# Tuning a minibinder against ribulose-phosphate 3-epimerase

The target was ribulose-phosphate 3-epimerase from Coriobacteriia, an enzyme of the pentose phosphate pathway.

Target sequence: MNNVLVAPSVLSTDFSKLKSELDSIANADYIHYDVMDGHFVPNISFGPDIFSYCKKSSDLPIDVHLMVTNPAEIAPLFLDRGADVVTFHYEAELHAHRLVHLIKDSGAKAGISLCPGTPVSVLEDLIEDLDLVLIMTVNPGFGGQKFIPHSIEKLKALKELCRKHNVNPLIEVDGGISEANAADVVVAGANMLVAGSAVFGQVDRGSTIETIRSAGESVLTIQG

Starting binder, 93 residues: DEALAELRFAAERFERALERRRDNLGSDQFRLRLDHDGRKARRLAPEIEDPELRRRAREFADAAEEYLRTGSAESLRRLLEAFRRFEEALARQ

Co-folded model of the target and the binder:
């Protein structure tokens, strides 16, 4: 698939107006849902009850990102509520292969996320089982951080790993993504862009989503 | 029964998408919803004890894959009929 997917992050919404916030992104591809436990990251976000409200309020697939120290215990809470994608951090789970298959066995898509300091080579023996890989382009836990430039080299390495194994998972990036750098990450191999305040900080969210998507897709029509 | 509950979630989400996207069932958003729900039906069908529901889940998954591949009006009609039958089988549980 040559399309660029856009996944606005619920973390940046006005929770007092959650339904209207989700209506404002109806042309997005996924809802990105960040779960933070205060231990894996020094911040606490929201859990399964708010997830259920998001599910009731939108027909978009929901992409759950677990930033928790015990993802094997937490993932079922979202799977039991019909999560479409569940992504857990490699750094949080000693039995990643087992958790990937637990997620897939439920009928959801399974993802693994990597913190900035974790090399993509850790995925060598998992990559053929993954539906999605999330490369953090900031340190997880807070919005508003600047994009980490080394993420470009990690994306290139991940694309090469996928080529080596003849697999095409979604390659997702999260952290500091906007129209300004969408082309850079897509050239490097990303095809799913998480954007928080870049979308929800704008009045016209639908137009902003298309601008980010178009910036990323502009490089897919250029043959080198 | 966890498989049954997950199939009900898929059906509810898909029904909502049919309602919200009815003016363009070729949209990327509708196709993504269908991909997720069809794959779930495919994955969980073997775990369903009721033979009728199992068959309808497989038929829905087959029709989903066909429409996602072809995008034709004929495959869309078959998808909608397969979903209706799947929904009816779920309702009898």
């Amino acid at each position: 698939m040559n399309n660029v997917l856009v996944a606005p992050s619920v973390l940046s919404t006005d929770f007092s107006k959650l339904k209207s916030e989700l209506d404002s992104i109806a042309n997005a591809d996924y809802i990105h849902y960040d779960v933070m436990d205060g231990h894996f990251v020094p911040n606490i976000s929201f859990g399964p009850d708010i997830f259920s409200y998001c599910k009731k309020s939108s027909d978009l697939p929901i992409d759950v990102h677990l930033m928790v120290t015990n993802p094997a215990e937490i993932a079922p809470l979202f799977l039991d509520r019909g999560a479409d994608v569940v992504t857990f951090h490699y750094e949080a789970e000693l039995h990643a292969h087992r958790l990937v298959h637990l997620i897939k066995d439920s009928g959801a898509k399974a993802g693994i996320s990597l913190c900035p300091g974790t090399p993509v080579s850790v995925l060598e023996d998992l990559i053929e089982d993954l539906d999605l890989v999330l490369i953090m382009t900031v340190n997880p836990g807070f919005g508003g951080q600047k994009f980490i430039p080394h993420s470009i080299e990690k994306l290139k390495a991940l694309k090469e790993l996928c080529r080596k194994h003849n697999v095409n998972p979604l390659i997702e990036v999260d952290g500091g993504i906007s129209e300004a750098n969408a082309a850079d990450v897509v050239v490097a191999g990303a095809n799913m862009l998480v954007a928080g305040s870049a979308v929800f900080g704008q009045v016209d969210r639908g137009s902003t989503i298309e601008t980010i998507r178009s910036a990323g897709e502009s490089v897919l029509t250029i043959q080198g | 029964d966890e498989a049954l509950a997950e199939l009900r979630f898929a059906a509810e989400r898909f029904e909502r998408a049919l309602e919200r996207r009815r003016d363009n069932l070729g949209s990327d958003q509708f196709r993504l919803r269908l991909d997720h729900d069809g794959r779930k039906a495919r994955r969980l069908a073997p775990e369903i004890e009721d033979p009728e529901l199992r068959r309808r889940a497989r038929e829905f998954a087959d029709a989903a894959e066909e429409y996602l591949r072809t995008g034709s009006a004929e495959s869309l009609r078959r998808l909608l009929e397969a979903f209706r039958r799947f929904e009816e089988a779920l309702a009898r549980q």

The site consisted mostly of loops and helix ends, where the target's acidic D29, D59, D80 and D84 mingled with basic K55 and K109, and Y30 and P61 offered a less polar patch. Binder helix 1 ran past target D80, K55 and D59, while helix 2 covered Y30, P61 and K109. All structures and binding effects described here were computed, not measured in a laboratory.

Each design was compared with its parent, the best design up to that point.

## 1. R13M/K40Q

In silico, the affinity of R13M/K40Q fell far below the parent's. Binder R13 had rested against target K55, hydrogen-bonded to the L60 backbone and formed a salt bridge with D84, while binder K40 had touched target G107. Methionine cannot replace those polar bonds, but the variant had no reliable pose, and either mutation could have contributed.

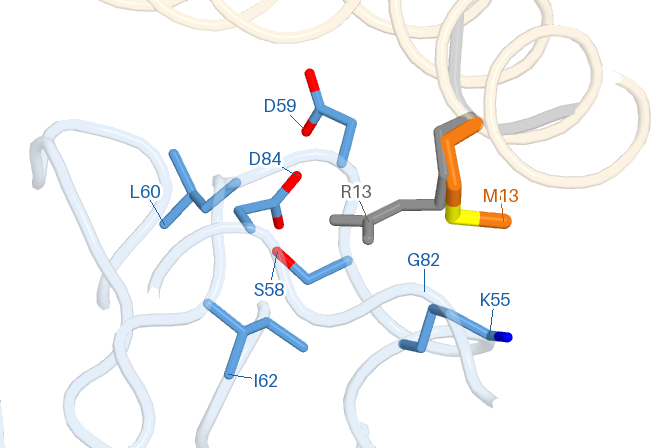
R13M overlaid on the parent's pose near target K55, L60 and D84, with the old side chain gray, the new one orange and target residues blue. Dashes in these pictures mark polar contacts in a single prediction; the text goes by what most predictions agree on, which may be fewer bonds.

## 2. L32R

With L32R, the prediction was much worse binding. Binder L32, on helix 2, had lain against target D29 and Y30. Arginine could not be placed with confidence; despite the nearby acid, it may have been too long for this spot.

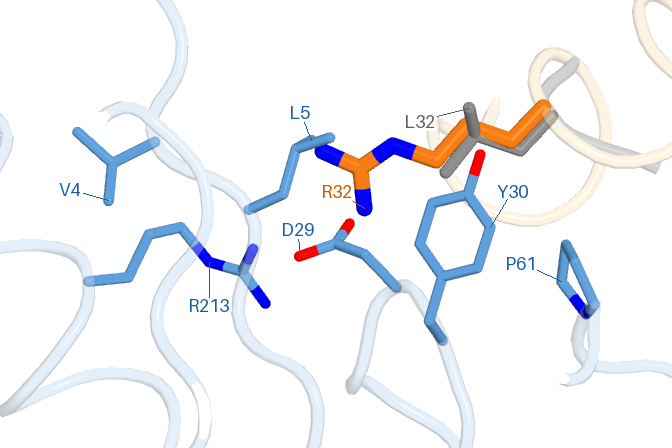
L32R overlaid on the parent's pose near target D29, Y30 and P61.

## 3. A17R/R43T

For A17R/R43T, computed binding was far weaker than the parent's. Binder A17 had sat against target D59, and binder R43 had bonded to the target's K104 backbone, paired with D105 and touched G107. Crowding at position 17 or lost reach at 43 could explain this, but no dependable pose emerged to distinguish them.

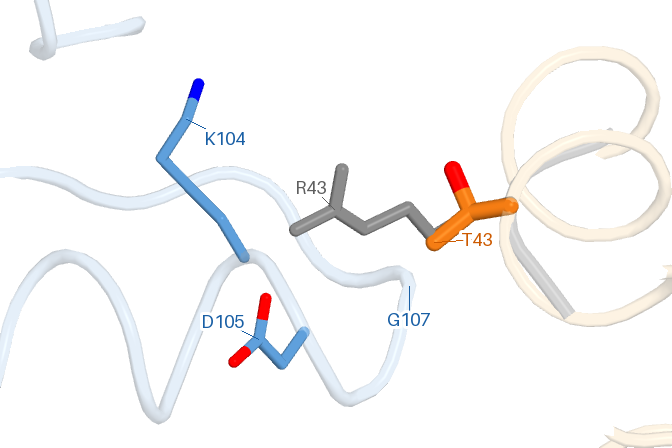
R43T overlaid on the parent's pose near target K104, D105 and G107.

## 4. R21F/H36F

As for R21F/H36F, predicted binding suffered badly. Binder R21 had engaged target D59 and the A26 backbone. Binder H36 had hydrogen-bonded to target Y30 while nestling among Y30, P61, D84 and K109. The new pose was uncertain, but phenylalanine can supply neither residue's polar bonds, a plausible cost at both positions.

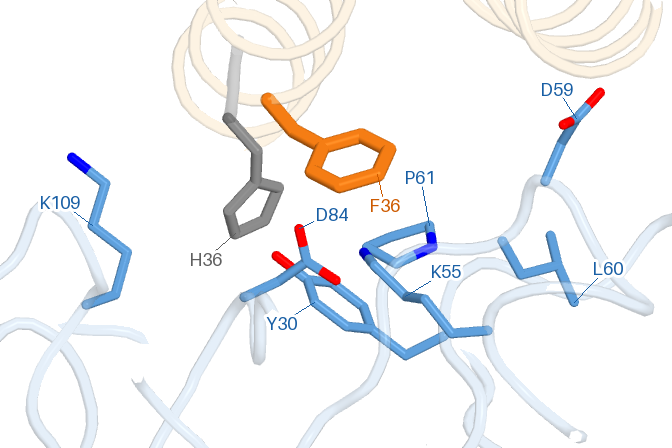
H36F with target Y30, P61, D84 and K109.

## 5. E6W/R13H

The E6W/R13H variant was predicted to bind far worse and had no trustworthy pose. It removed a like-charge encounter between binder E6 and target D80, but the shorter, mostly neutral histidine probably could not keep the salt bridge from position 13 to target D84. Tryptophan's own effect remained unknown.

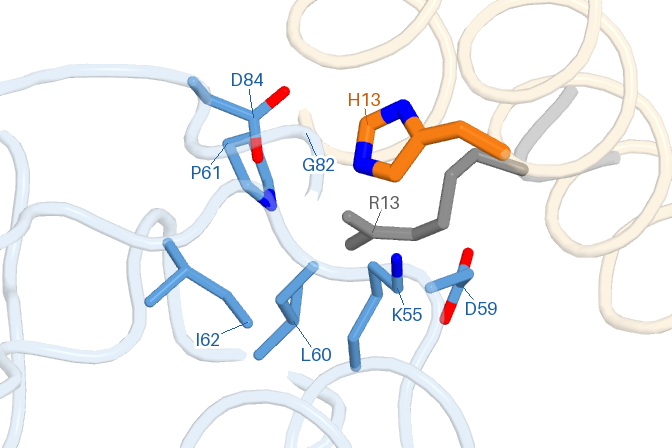
R13H overlaid on the parent's pose near target K55, L60 and D84.

## 6. R13K

Next came R13K, and the predicted call was sharply reduced binding. No confident placement was found, although the charge was preserved. In this parent, arginine's branched tip may have held target D84 and the L60 backbone at once, which lysine's single amine would struggle to do.

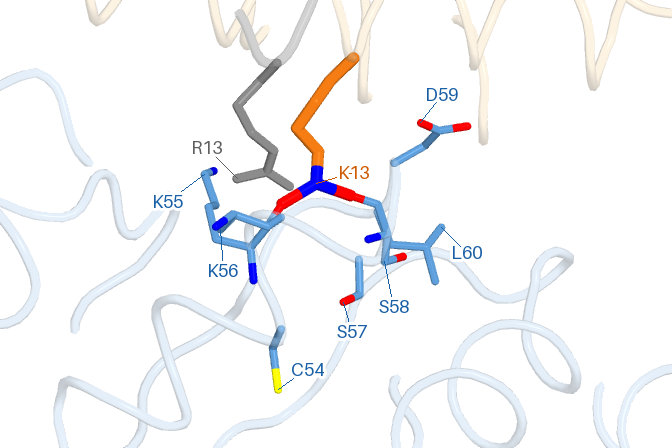
R13K with target K55, S58, D59 and L60.

## 7. H36D

The modelled affinity of H36D declined steeply, and its pose was unresolved. Aspartate removed the ring that had fitted against target Y30 and P61 and would have put a negative charge beside D84. Both probably hurt. The starting design remained the parent.

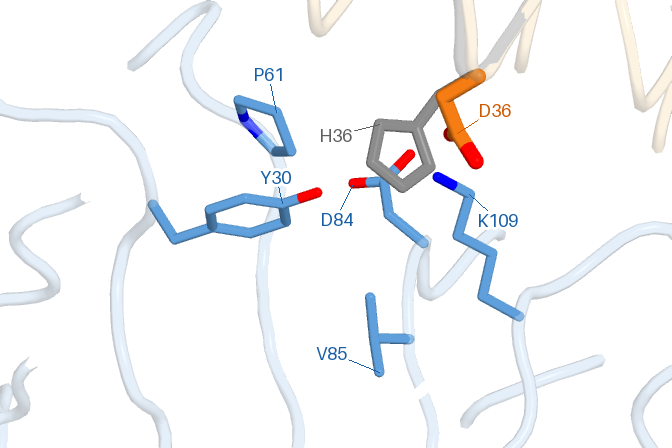
H36D overlaid on the parent's pose near target Y30, P61, D84 and K109.

## 8. E6Y

With E6Y, the prediction was better binding. Binder E6 had faced the like charge of target D80, whereas tyrosine hydrogen-bonded to D80 and leaned on target S106. Binder E2 also ceased to crowd that acid. Trading repulsion for a hydrogen bond and some packing likely explained the gain, and E6Y was carried forward.

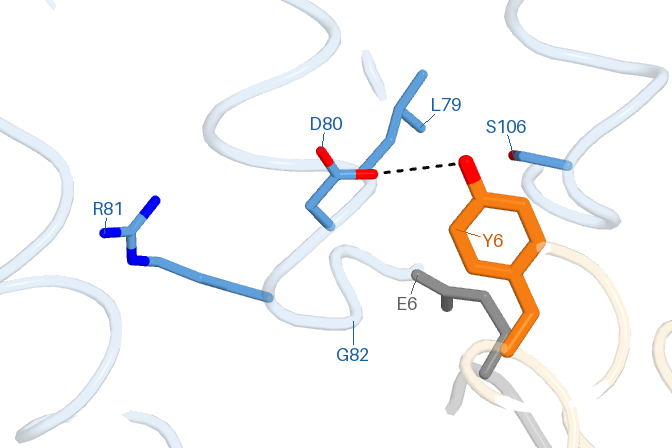
E6Y with target D80 and S106.

## 9. R39V

For R39V, computed binding was on par with the parent's. Binder R39 had been close to the positive target K109; valine only grazed K109 and G107. Meanwhile, binder R43 switched its salt bridge from target D105 to D131. Gains and losses may have cancelled, and the mutation was not kept.

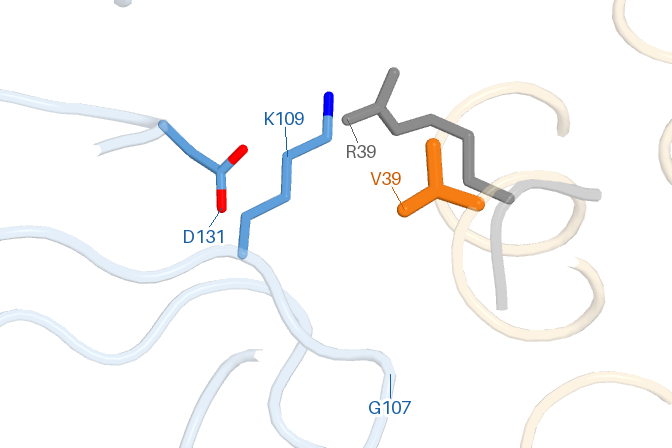
R39V with target G107, K109 and D131.

## 10. R13Y/H36E

In the case of R13Y/H36E, predicted binding suffered heavily. Neither new side chain could be located reliably. Tyrosine could not reproduce binder R13's salt bridge to target D84, and glutamate would have brought an acid toward that same aspartate in place of the well-packed binder H36.

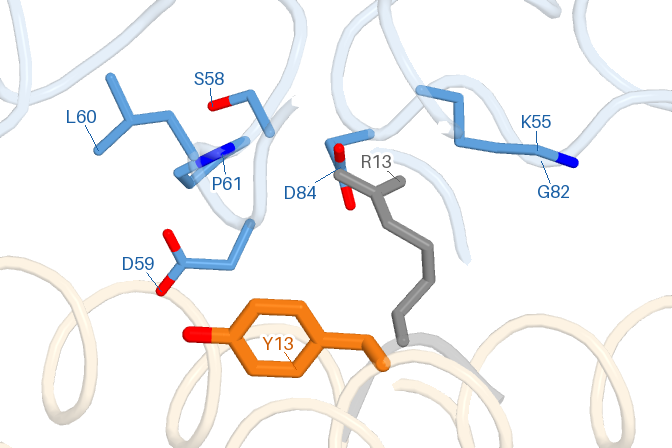
R13Y overlaid on the parent's pose near target K55, L60, G82 and D84.

## 11. R13M/R33A

The R13M/R33A variant was expected to bind much worse. Binder R13 and R33 had each formed a salt bridge with target D84, one from each helix. Losing both plausibly left that acid without a partner, though there was no convincing pose to confirm it.

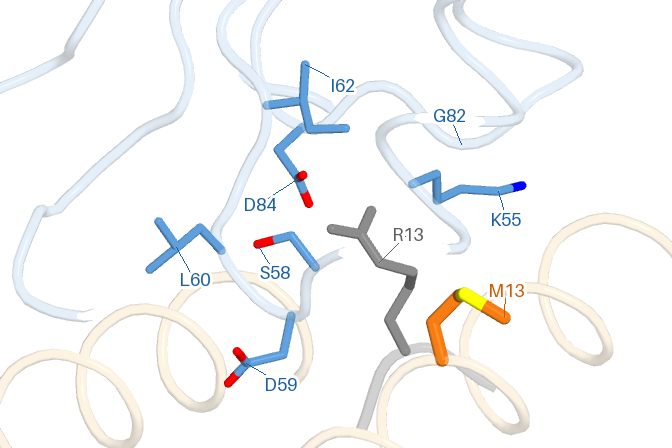
R13M overlaid on the parent's pose near target K55, L60, G82 and D84.

## 12. A5R/D28R

Next was A5R/D28R, and the predicted call was enhanced binding. Binder A5 had made no lasting contact, but R5 paired with target D80. Binder D28 had touched target M1 and N2, whereas R28 formed salt bridges with target D29 and E217 and hydrogen-bonded to the V4 backbone, despite lying against the positive R213. Binder R20 also exchanged contacts with target residues 56–58 for salt bridges to D23 and D59.

Both new arginines found acidic partners, so neither could take sole credit. Both were carried forward.

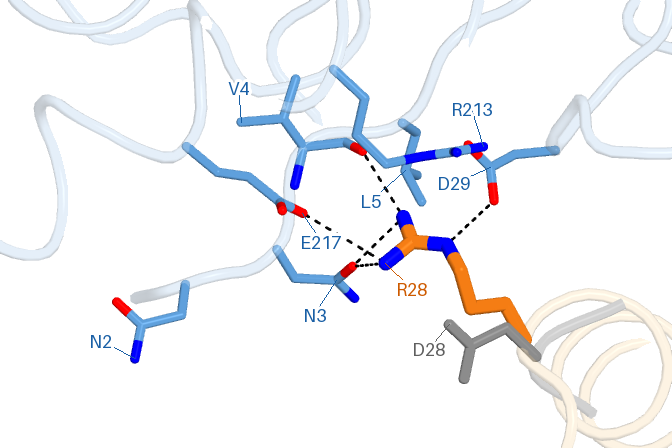
D28R with target N2, V4, D29, R213 and E217.

## 13. R13E/L32H

In silico, the affinity of R13E/L32H roughly matched the parent's. Binder E13 gave up arginine's bonds to target L60 and D84 and sat near the latter's like charge, but gained a salt bridge with K55. Binder H32 kept leucine's packing against target D29 and P61, lost that against Y30 and hydrogen-bonded to D29.

Lying between opposite charges, position 13 could apparently use either partner, though the parent's added contacts may also have made it more forgiving. Neither mutation was kept.

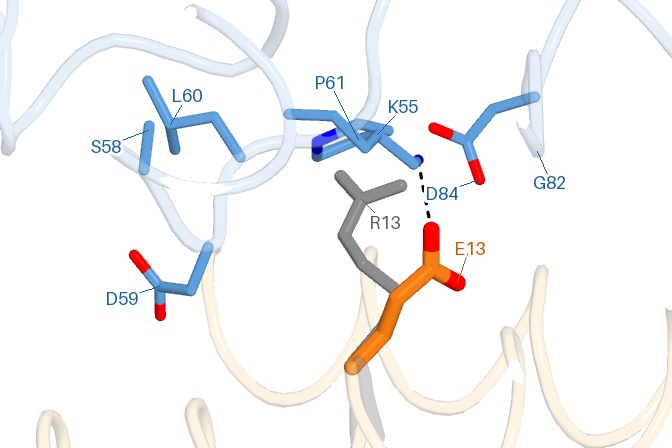
R13E with target K55, L60 and D84.

## 14. L32N/H36Q

With L32N/H36Q, the prediction was far worse binding. Binder N32 merely brushed target D29 and P61 and lost leucine's contact with Y30. Binder Q36 retained the hydrogen bond to target Y30 but no longer packed against Y30 or D84. This suggested that the patch needed close packing as well as that bond.

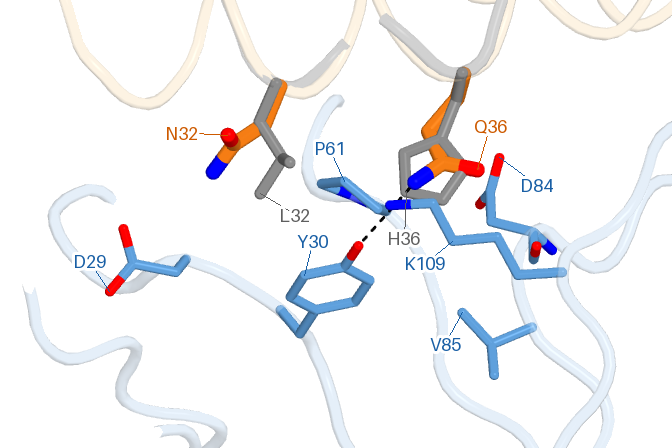
L32N/H36Q with target D29, Y30, P61, D84 and K109.

## 15. R13D/L44V

For R13D/L44V, computed binding was stronger than the parent's. Like glutamate before it, binder D13 replaced arginine's bonds with a salt bridge to target K55, while remaining near D84. Binder V44 skimmed target D105 and S106, as leucine had, and also G107. Binder R20 returned to target S57 and S58, losing its salt bridges.

These contacts did not clearly explain the gain, and neither mutation was tested alone. Both were kept.

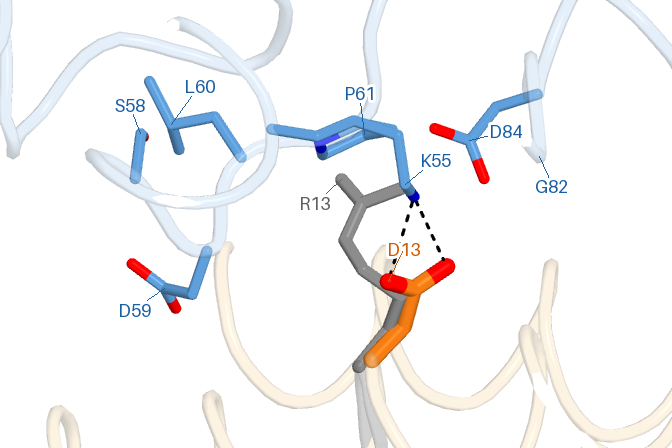
R13D with target K55, L60 and D84.

## What this target wants from a binder

The best design carried A5R/E6Y/R13D/D28R/L44V. It had a confidently modelled interface and was predicted to bind far better than the start.

Final sequence: DEALRYLRFAAEDFERALERRRDNLGSRQFRLRLDHDGRKARRVAPEIEDPELRRRAREFADAAEEYLRTGSAESLRRLLEAFRRFEEALARQ

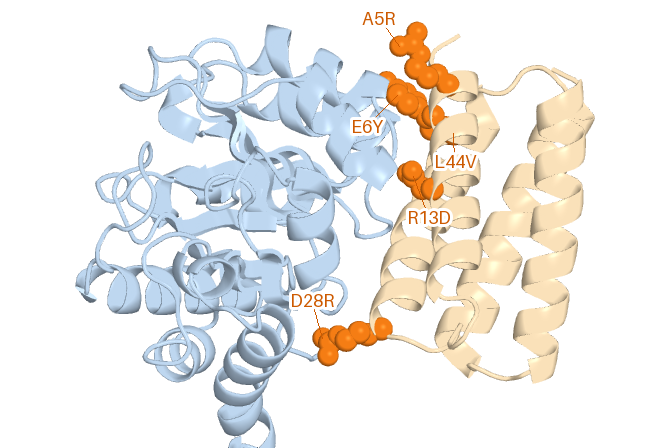
The final complex, with the target pale blue, the binder pale orange and side chains that differ from the start as orange spheres.

The predictions favored close packing over target Y30 and P61, supplied by binder L32 and H36. Every design replacing H36 fared far worse, although only aspartate was tried alone. Position 32 tolerated histidine alongside R13E.

Around that core, they favored complementary partners for the target's acids: binder Y6 and R5 near D80, and binder R28 at D29 and E217, with the two arginines assessed only together. Binder R21, R33, D35 and R43 retained salt bridges to target D59, D84, K109 and D105, respectively. Binder position 13 seemed to need a well-placed salt bridge, either from arginine to target D84 or, in the later designs, from an acid to target K55.

The predictions argued against an acid at binder position 6 or 36, arginine at 32, and lysine at 13. Neutral residues at 13 also looked unfavorable, though they always came with a second mutation.